# Mutating a helical minibinder against a Rhodococcus anti-sigma factor

The surface this binder covered on the Rhodococcus anti-sigma factor was mostly helical. It ran from a stretch rich in charged side chains, with a few aliphatic ones among them, to a patch where a short loop led into a helix bearing an exposed phenylalanine. The 85-residue minibinder lay across it using its second and third helices.

Target sequence: MTRAITPEPNVDGDESAIELGVHADASQLSVTRAVAATLAAQEDFDIDSIADIRLAIDEACSRLIVRATPGARMVCRFVPSDTEIHVAVTTTTIDRAALDANGFGWHVLNALTDSVSTYQSEAADGVITTTIEFSKRKHGWDE

Starting binder: MDEEIREGLEEIDRLLEELERKFNDEIFEEFFRRVFERREDLREMVRRGDDPEEVMVFARKIAKFIRDFFEFVAREEEEEEERRR

Predicted starting complex, target first:
């Protein structure tokens, strides 16, 4: 008997997603760290993983803030699930050169998380939006 | 007072002082501010009476973050020196 899991599209987490919108400014980082840590604790991440998530979101936000357009808003989207937490940070940026794959920040994100990616999109009016996203798996999930 | 927490804070302070001594350009200055803010978060966790294990884990990760930055900068300086030869 096959026990095929129901095929869920990649729209999961929309109703469970938590969004935090702040100015793309370093003064907002303490709030983003606190929210990320609180959500990770609510999702029963262990202490080591909570610290990793704190540092990962801080790094992702910091890299975006450096390239953000004046007055930009930055949105942090948290999508918890049974196996992980997915975090995406998005703001408008001054150009497409948001990330250096050999830079210290990218190295840090890869060391703290289980996956990291970045992408950019351009709207019809030429506005560039850059996203850095990462995921952190819950300890012991692969049982 | 938890002695391990105090030692962790002192280590972060020593690393911040070393980082400040290397304060020659905007990259170091920005990195210093980021670490300083993380250290202030840690001090607030201590003042609030957060779980000591949680505080210690975060302190160790802050210290590692600073050390990793120093290693990264040292590697960049070595590569630059080799190109001049």
């Amino acid at each position: 008997m096959t026990r095929a899991i129901t095929p869920e599209p990649n729209v999961d987490g929309d109703e469970s997603a938590i969004e935090l919108g702040v100015h793309a400014d370093a003064s907002q980082l303490s709030v983003t760290r606190a929210v990320a840590a609180t959500l990770a604790a609510q999702e029963d991440f262990d202490i080591d993983s909570i610290a990793d998530i704190r540092l990962a979101i801080d790094e992702a936000c910091s890299r975006l803030i450096v390239r953000a357009t004046p007055g930009a808003r930055m949105v942090c989207r948290f999508v918890p699930s049974d196996t992980e937490i997915h975090v995406a940070v998005t703001t408008t940026t001054i150009d497409r050169a948001a990330l250096d794959a050999n830079g210290f920040g990218w190295h840090v994100l890869n060391a703290l998380t289980d996956s990291v990616s970045t992408y950019q999109s351009e709207a019809a009016d030429g506005v560039i939006t850059t996203t850095i996203e990462f995921s952190k798996r819950k300890h012991g999930w692969d049982e | 007072m938890d002695e391990e927490i105090r030692e962790g804070l002192e280590e972060i302070d020593r690393l911040l002082e070393e980082l400040e001594r290397k304060f020659n350009d905007e990259i170091f200055e920005e990195f210093f501010r980021r670490v300083f803010e993380r250290r202030e978060d840690l001090r607030e966790m201590v003042r609030r009476g957060d779980d000591p294990e949680e505080v210690m884990v975060f302190a160790r990760k802050i210290a590692k973050f600073i050390r990793d930055f120093f290693e990264f900068v040292a590697r960049e300086e070595e590569e630059e020196e080799e190109r001049r030869r």

Every structure here, and every gain, loss or tie, was estimated by computation rather than measured. Each mutant was made from the running best and compared with it.

## The loop edge and the arginine flank

With F72→M, the binder likely ranked far below the running best, the starting design. In helix 3, F72 had rested against target G103 and F104, whereas the methionine mutant could not be placed on the target with confidence. A flexible chain was probably a poor substitute for a flat ring there.

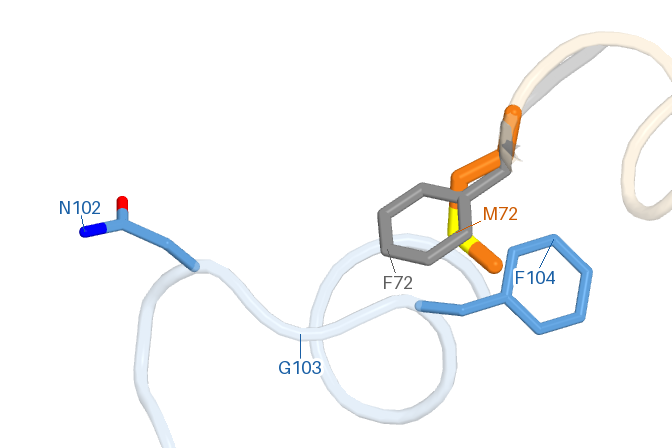
F72→M laid onto the earlier pose near target N102, G103 and F104, with the old side chain gray, the new one orange and target residues blue. These views use one predicted model apiece and draw its polar contacts as dashes; a bond that most other predictions lack is treated as absent in the text.

Predicted binding by the D41→E variant resembled that of the running best. D41, in helix 2, had formed a salt bridge with target R33, and the longer glutamate paired with target R54 instead. Trading one arginine for another apparently came out even, and D41 stayed.

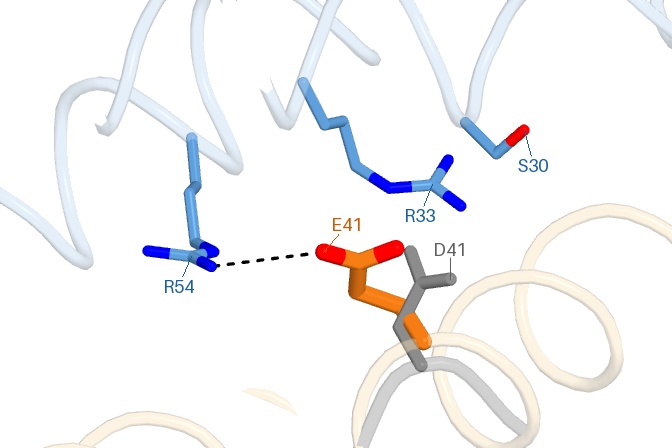
D41→E with target S30, R33 and R54.

Mutant D41→H weakened predicted binding. Histidine still leaned on target R33 and hydrogen-bonded to it, but the salt bridge was gone. Since histidine is mostly neutral, this suggested that the negative charge mattered more than simply touching the arginine.

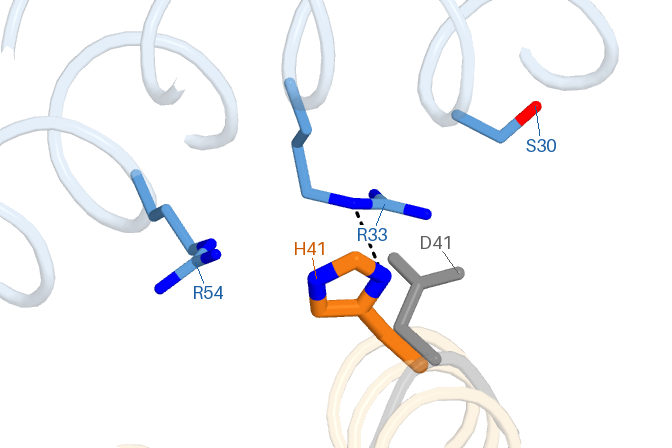
D41→H with target S30, R33 and R54.

## The charged stretch and its leucine

With R38→W, the binder likely ranked far above the running best. R38, in helix 2, had lain against target L55 and D58 and formed a salt bridge with D58. Tryptophan kept both neighbors, hydrogen-bonded to D58 and also reached target R33. The indole plausibly suited this mixed surface by offering a broad nonpolar face along with an NH donor.

Nearby, binder R34 took over the salt bridge to D58 and binder E37 gained one with target R33, while binder K61 lost touch with target L55. W38 was carried forward.

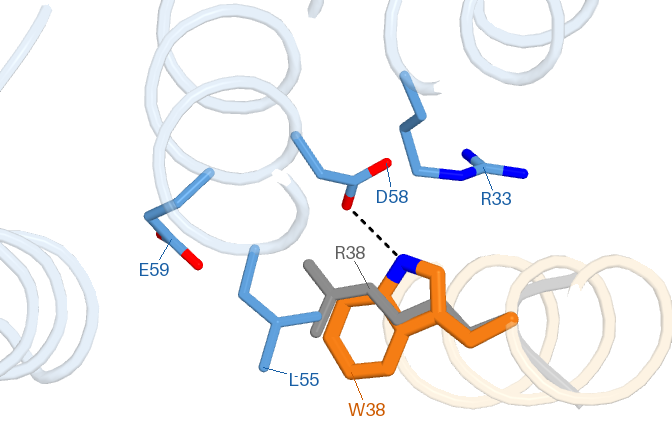
R38→W with target R33, L55, D58 and E59.

Predicted binding by the K61→Y variant trailed that of the running best by a wide margin. From helix 3, the lysine had reached over target A51 and formed salt bridges with target D48 and D52. Tyrosine gave no reliable pose, probably because a bulky neutral ring could not satisfy those acids.

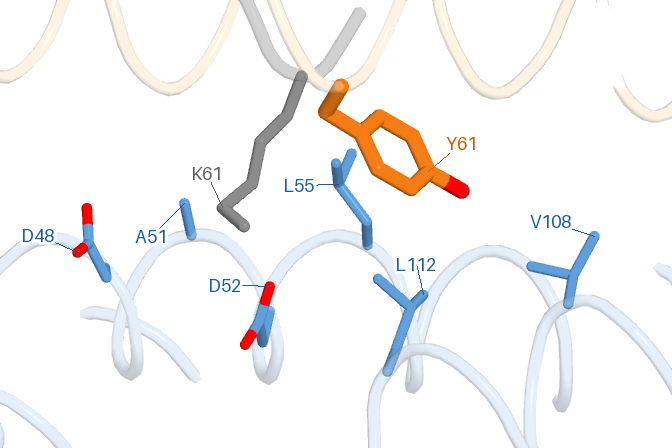
K61→Y with target D48, A51, D52, L55, V108 and L112.

Mutant M45→R sharply reduced predicted binding. M45, in helix 2, had nestled against target R54, and with arginine there the model found no convincing arrangement for the complex. Putting a positive charge against another was the likely problem.

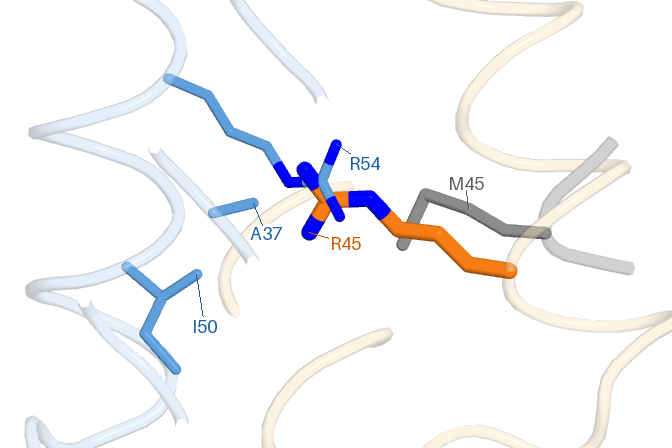
M45→R laid onto the earlier pose, with target A37, I50 and R54.

With R34→T, the binder likely fell far below the running best. This helix 2 arginine had formed salt bridges with target D58 and E59 and a hydrogen bond with target S62, despite sitting near the like charge of target R63. The threonine mutant had no dependable pose. A short, uncharged side chain presumably could not replace that network.

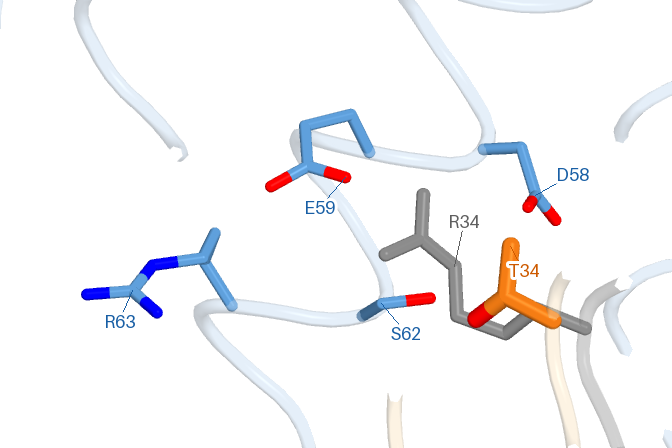
R34→T with target D58, E59, S62 and R63.

## Around the target's exposed phenylalanine

Predicted binding by the F65→L variant surpassed that of the running best. In that design, F65 of helix 3 had touched only target V108. Leucine contacted both V108 and target L55, and binder F31 regained a contact with target F104 that it had made at the start. The smaller, branched side chain may have fitted better between the aliphatic residues. L65 joined W38 in the running best.

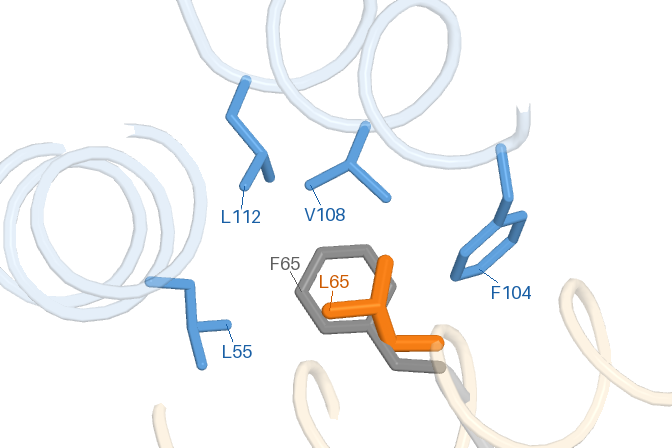
F65→L with target L55, F104, V108 and L112.

Mutant F72→Y left predicted binding about where it was. Tyrosine covered target G103 and F104 just as phenylalanine had, consistent with the ring doing the work and the hydroxyl adding little. F72 was retained.

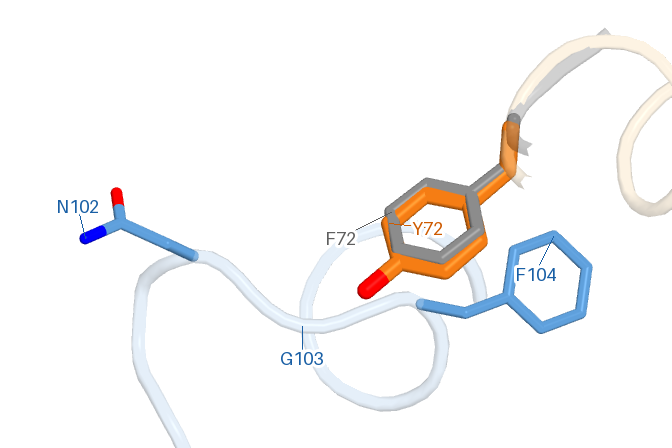
F72→Y with target N102, G103 and F104.

With D68→E, the binder likely ranked alongside the running best. D68, in helix 3, had touched target F104 and hydrogen-bonded to target H107. Glutamate kept the hydrogen bond but not the F104 contact, so either acid seemed adequate, and D68 stayed.

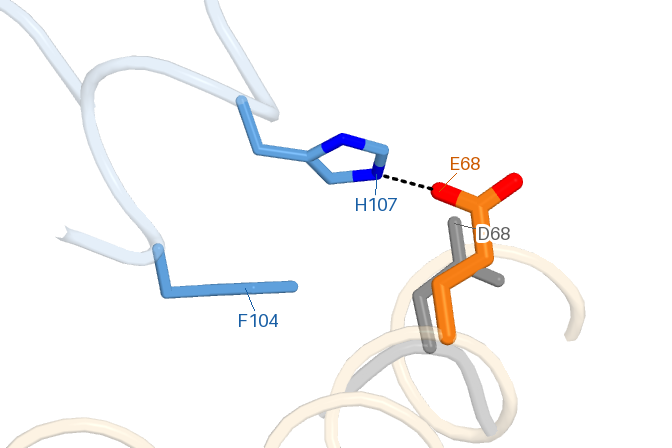
D68→E with target F104 and H107.

## Contacts along both binder helices

Predicted binding by the D41→F variant fell short of the running best. The ring lay against target R33 and R54 but gave up the aspartate's salt bridge to R33. Binder E37 also lost its bridge to that arginine, and binder R34 lost its bonds to target D58 and S62, although binder K61 picked up target L55. As with histidine, ring contact apparently could not make up for the missing charge.

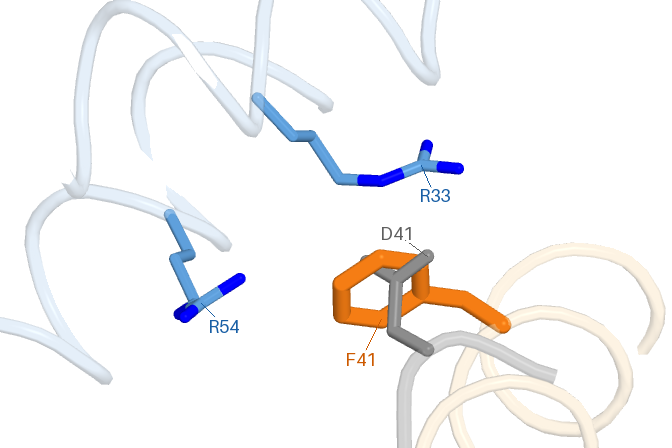
D41→F with target R33 and R54.

Mutant F72→L greatly diminished predicted binding. Unlike phenylalanine on target G103 and F104, leucine made no lasting contact. The pose shifted too: binder W38 left target R33 and met target F104 and V108, while binder R34 exchanged its contact with target S62 for F104. The ring had probably helped hold the binder in register.

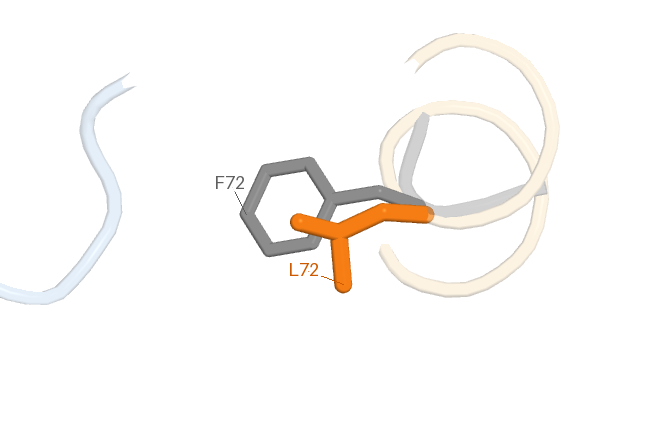
F72→L with the old binder laid onto the new pose, where no target residue was close enough to draw.

With E53→D, the binder likely ranked level with the running best. E53, in helix 3, had rested on target I47, which the shorter aspartate only grazed. That contact seemed to contribute little, and the mutation was not kept.

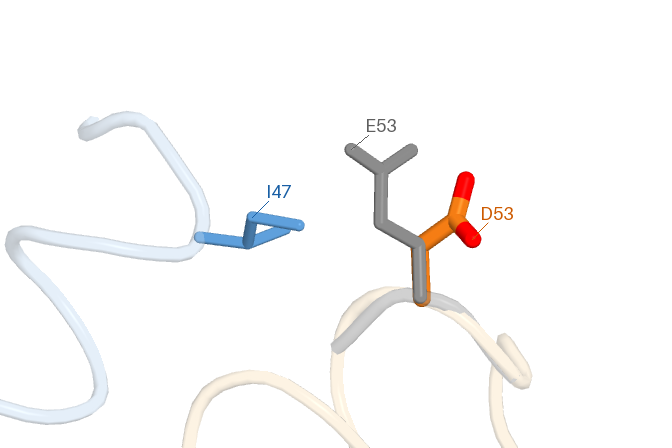
E53→D with target I47.

Predicted binding by the I62→F variant lagged far behind the running best. I62, in helix 3, had only brushed target L55, and phenylalanine found no stable partner on the target. Binder W38 lost target R33, and binder E54 lost a salt bridge it had been making with target R54. The isoleucine's faint contact did not explain so large a drop, but the ring may have disturbed the binder's own packing.

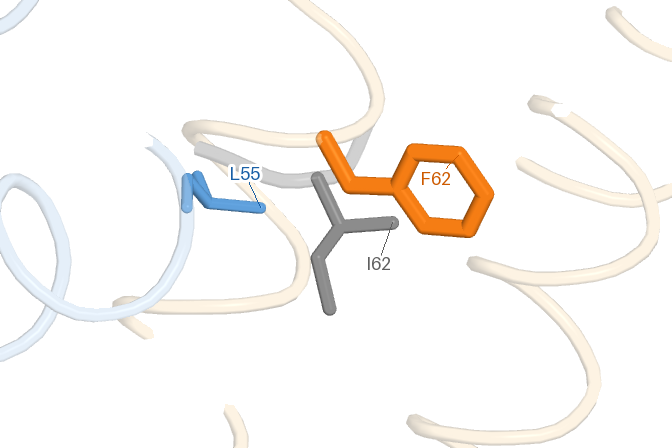
I62→F with target L55.

Mutant F72→M, now made on the design carrying W38 and L65, again cut predicted binding sharply. Methionine left target G103 and F104 and merely skimmed target H107. Binder R34 lost target S62 and binder E37 lost its bridge to target R33, while binder K61 gained target L55. Taken with the leucine and tyrosine results, this pointed to a need for an aromatic ring at position 72.

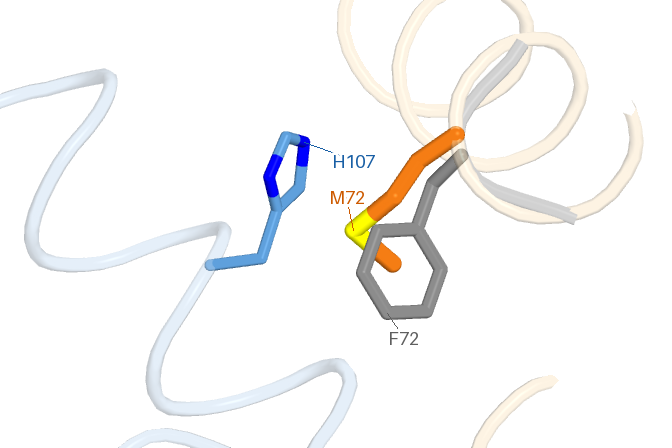
F72→M with the old binder laid onto the new pose, beside target H107.

With F69→L, the binder likely ranked far below the running best. Leucine still touched target F104 from helix 3, as F69 had, so the local contact alone did not account for the result. Farther off, binder W38 lost its packing against target R33 and D58 and binder M45 left target R54, while binder K61 gained target L55. The larger ring may have been setting the angle of the whole binder.

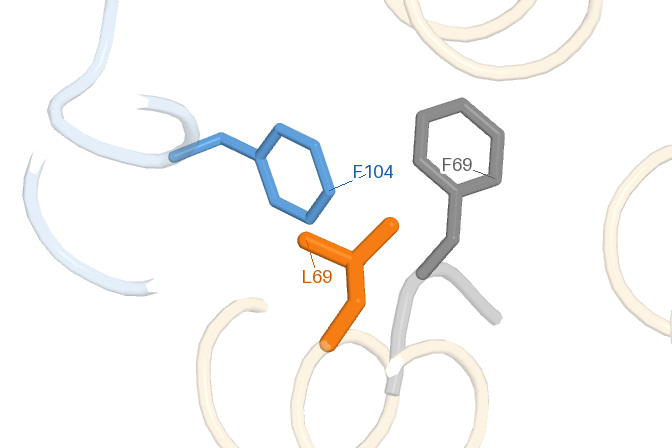
F69→L with target F104.

Predicted binding by the I62→D variant was far weaker than that of the running best. Where isoleucine had lightly touched target L55, aspartate left the complex without a trustworthy pose. A charge in a nonpolar spot could be costly, and together with the phenylalanine result it suggested that both size and hydrophobicity mattered here.

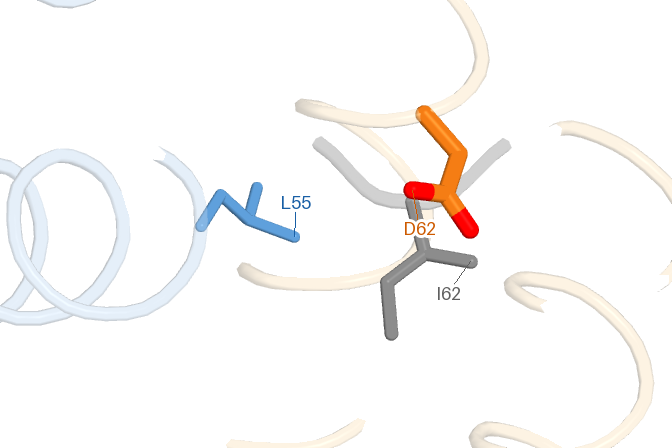
I62→D with target L55.

Mutant E54→A preserved predicted binding. Binder E54, in helix 3, had touched target I47 and paired with target R54. Alanine kept the I47 contact without the salt bridge, which therefore appeared dispensable. The running best was left unchanged.

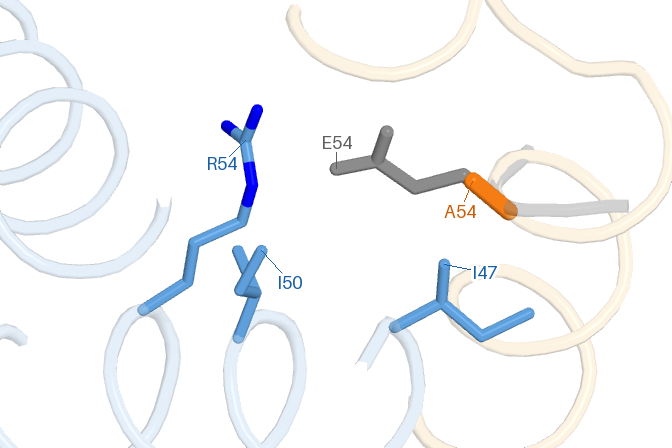
E54→A with target I47, I50 and R54.

## The complex as a whole

The best design overall was R38→W + F65→L. It had a confidently modelled interface and was predicted to bind far better than the starting design.

Final binder: MDEEIREGLEEIDRLLEELERKFNDEIFEEFFRRVFEWREDLREMVRRGDDPEEVMVFARKIAKLIRDFFEFVAREEEEEEERRR

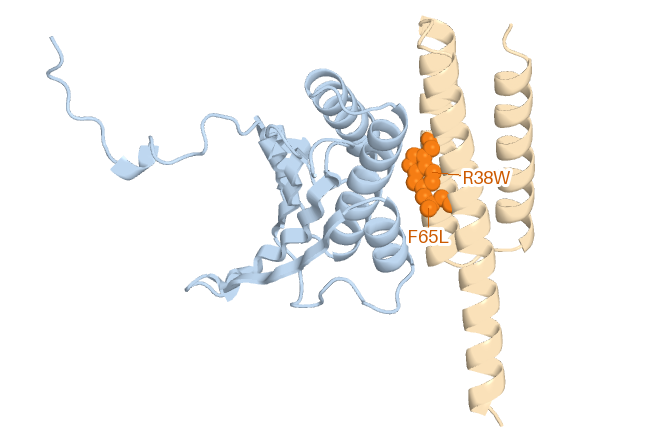
The whole final complex, with the target pale blue, the binder pale orange and the side chains that differ from the start shown as orange spheres.

## What this target wanted from a binder

In the middle of the interface, the predictions favored tryptophan at binder position 38, spanning target R33, L55 and D58, and leucine at 65, against target L55 and V108. Around target F104 they favored aromatic rings: phenylalanine at binder position 69, and phenylalanine or tyrosine at 72. The leucine that helped at 65 was heavily penalized at both.

They also favored matching the target's charges, with binder R34 facing D58 and E59, binder K61 facing D48 and D52, and either acid at binder position 41 facing R33 or R54. Methionine suited binder position 45, and isoleucine suited 62 despite making little direct contact. Positions 53, 54 and 68 tolerated the substitutions tried, with no predicted gain.

The changes to avoid, on these predictions, were removing the charge at binder position 34, 41 or 61, placing arginine at 45 against target R54, putting a ring or an acid at 62, and giving up the aromatic side chain at 69 or 72.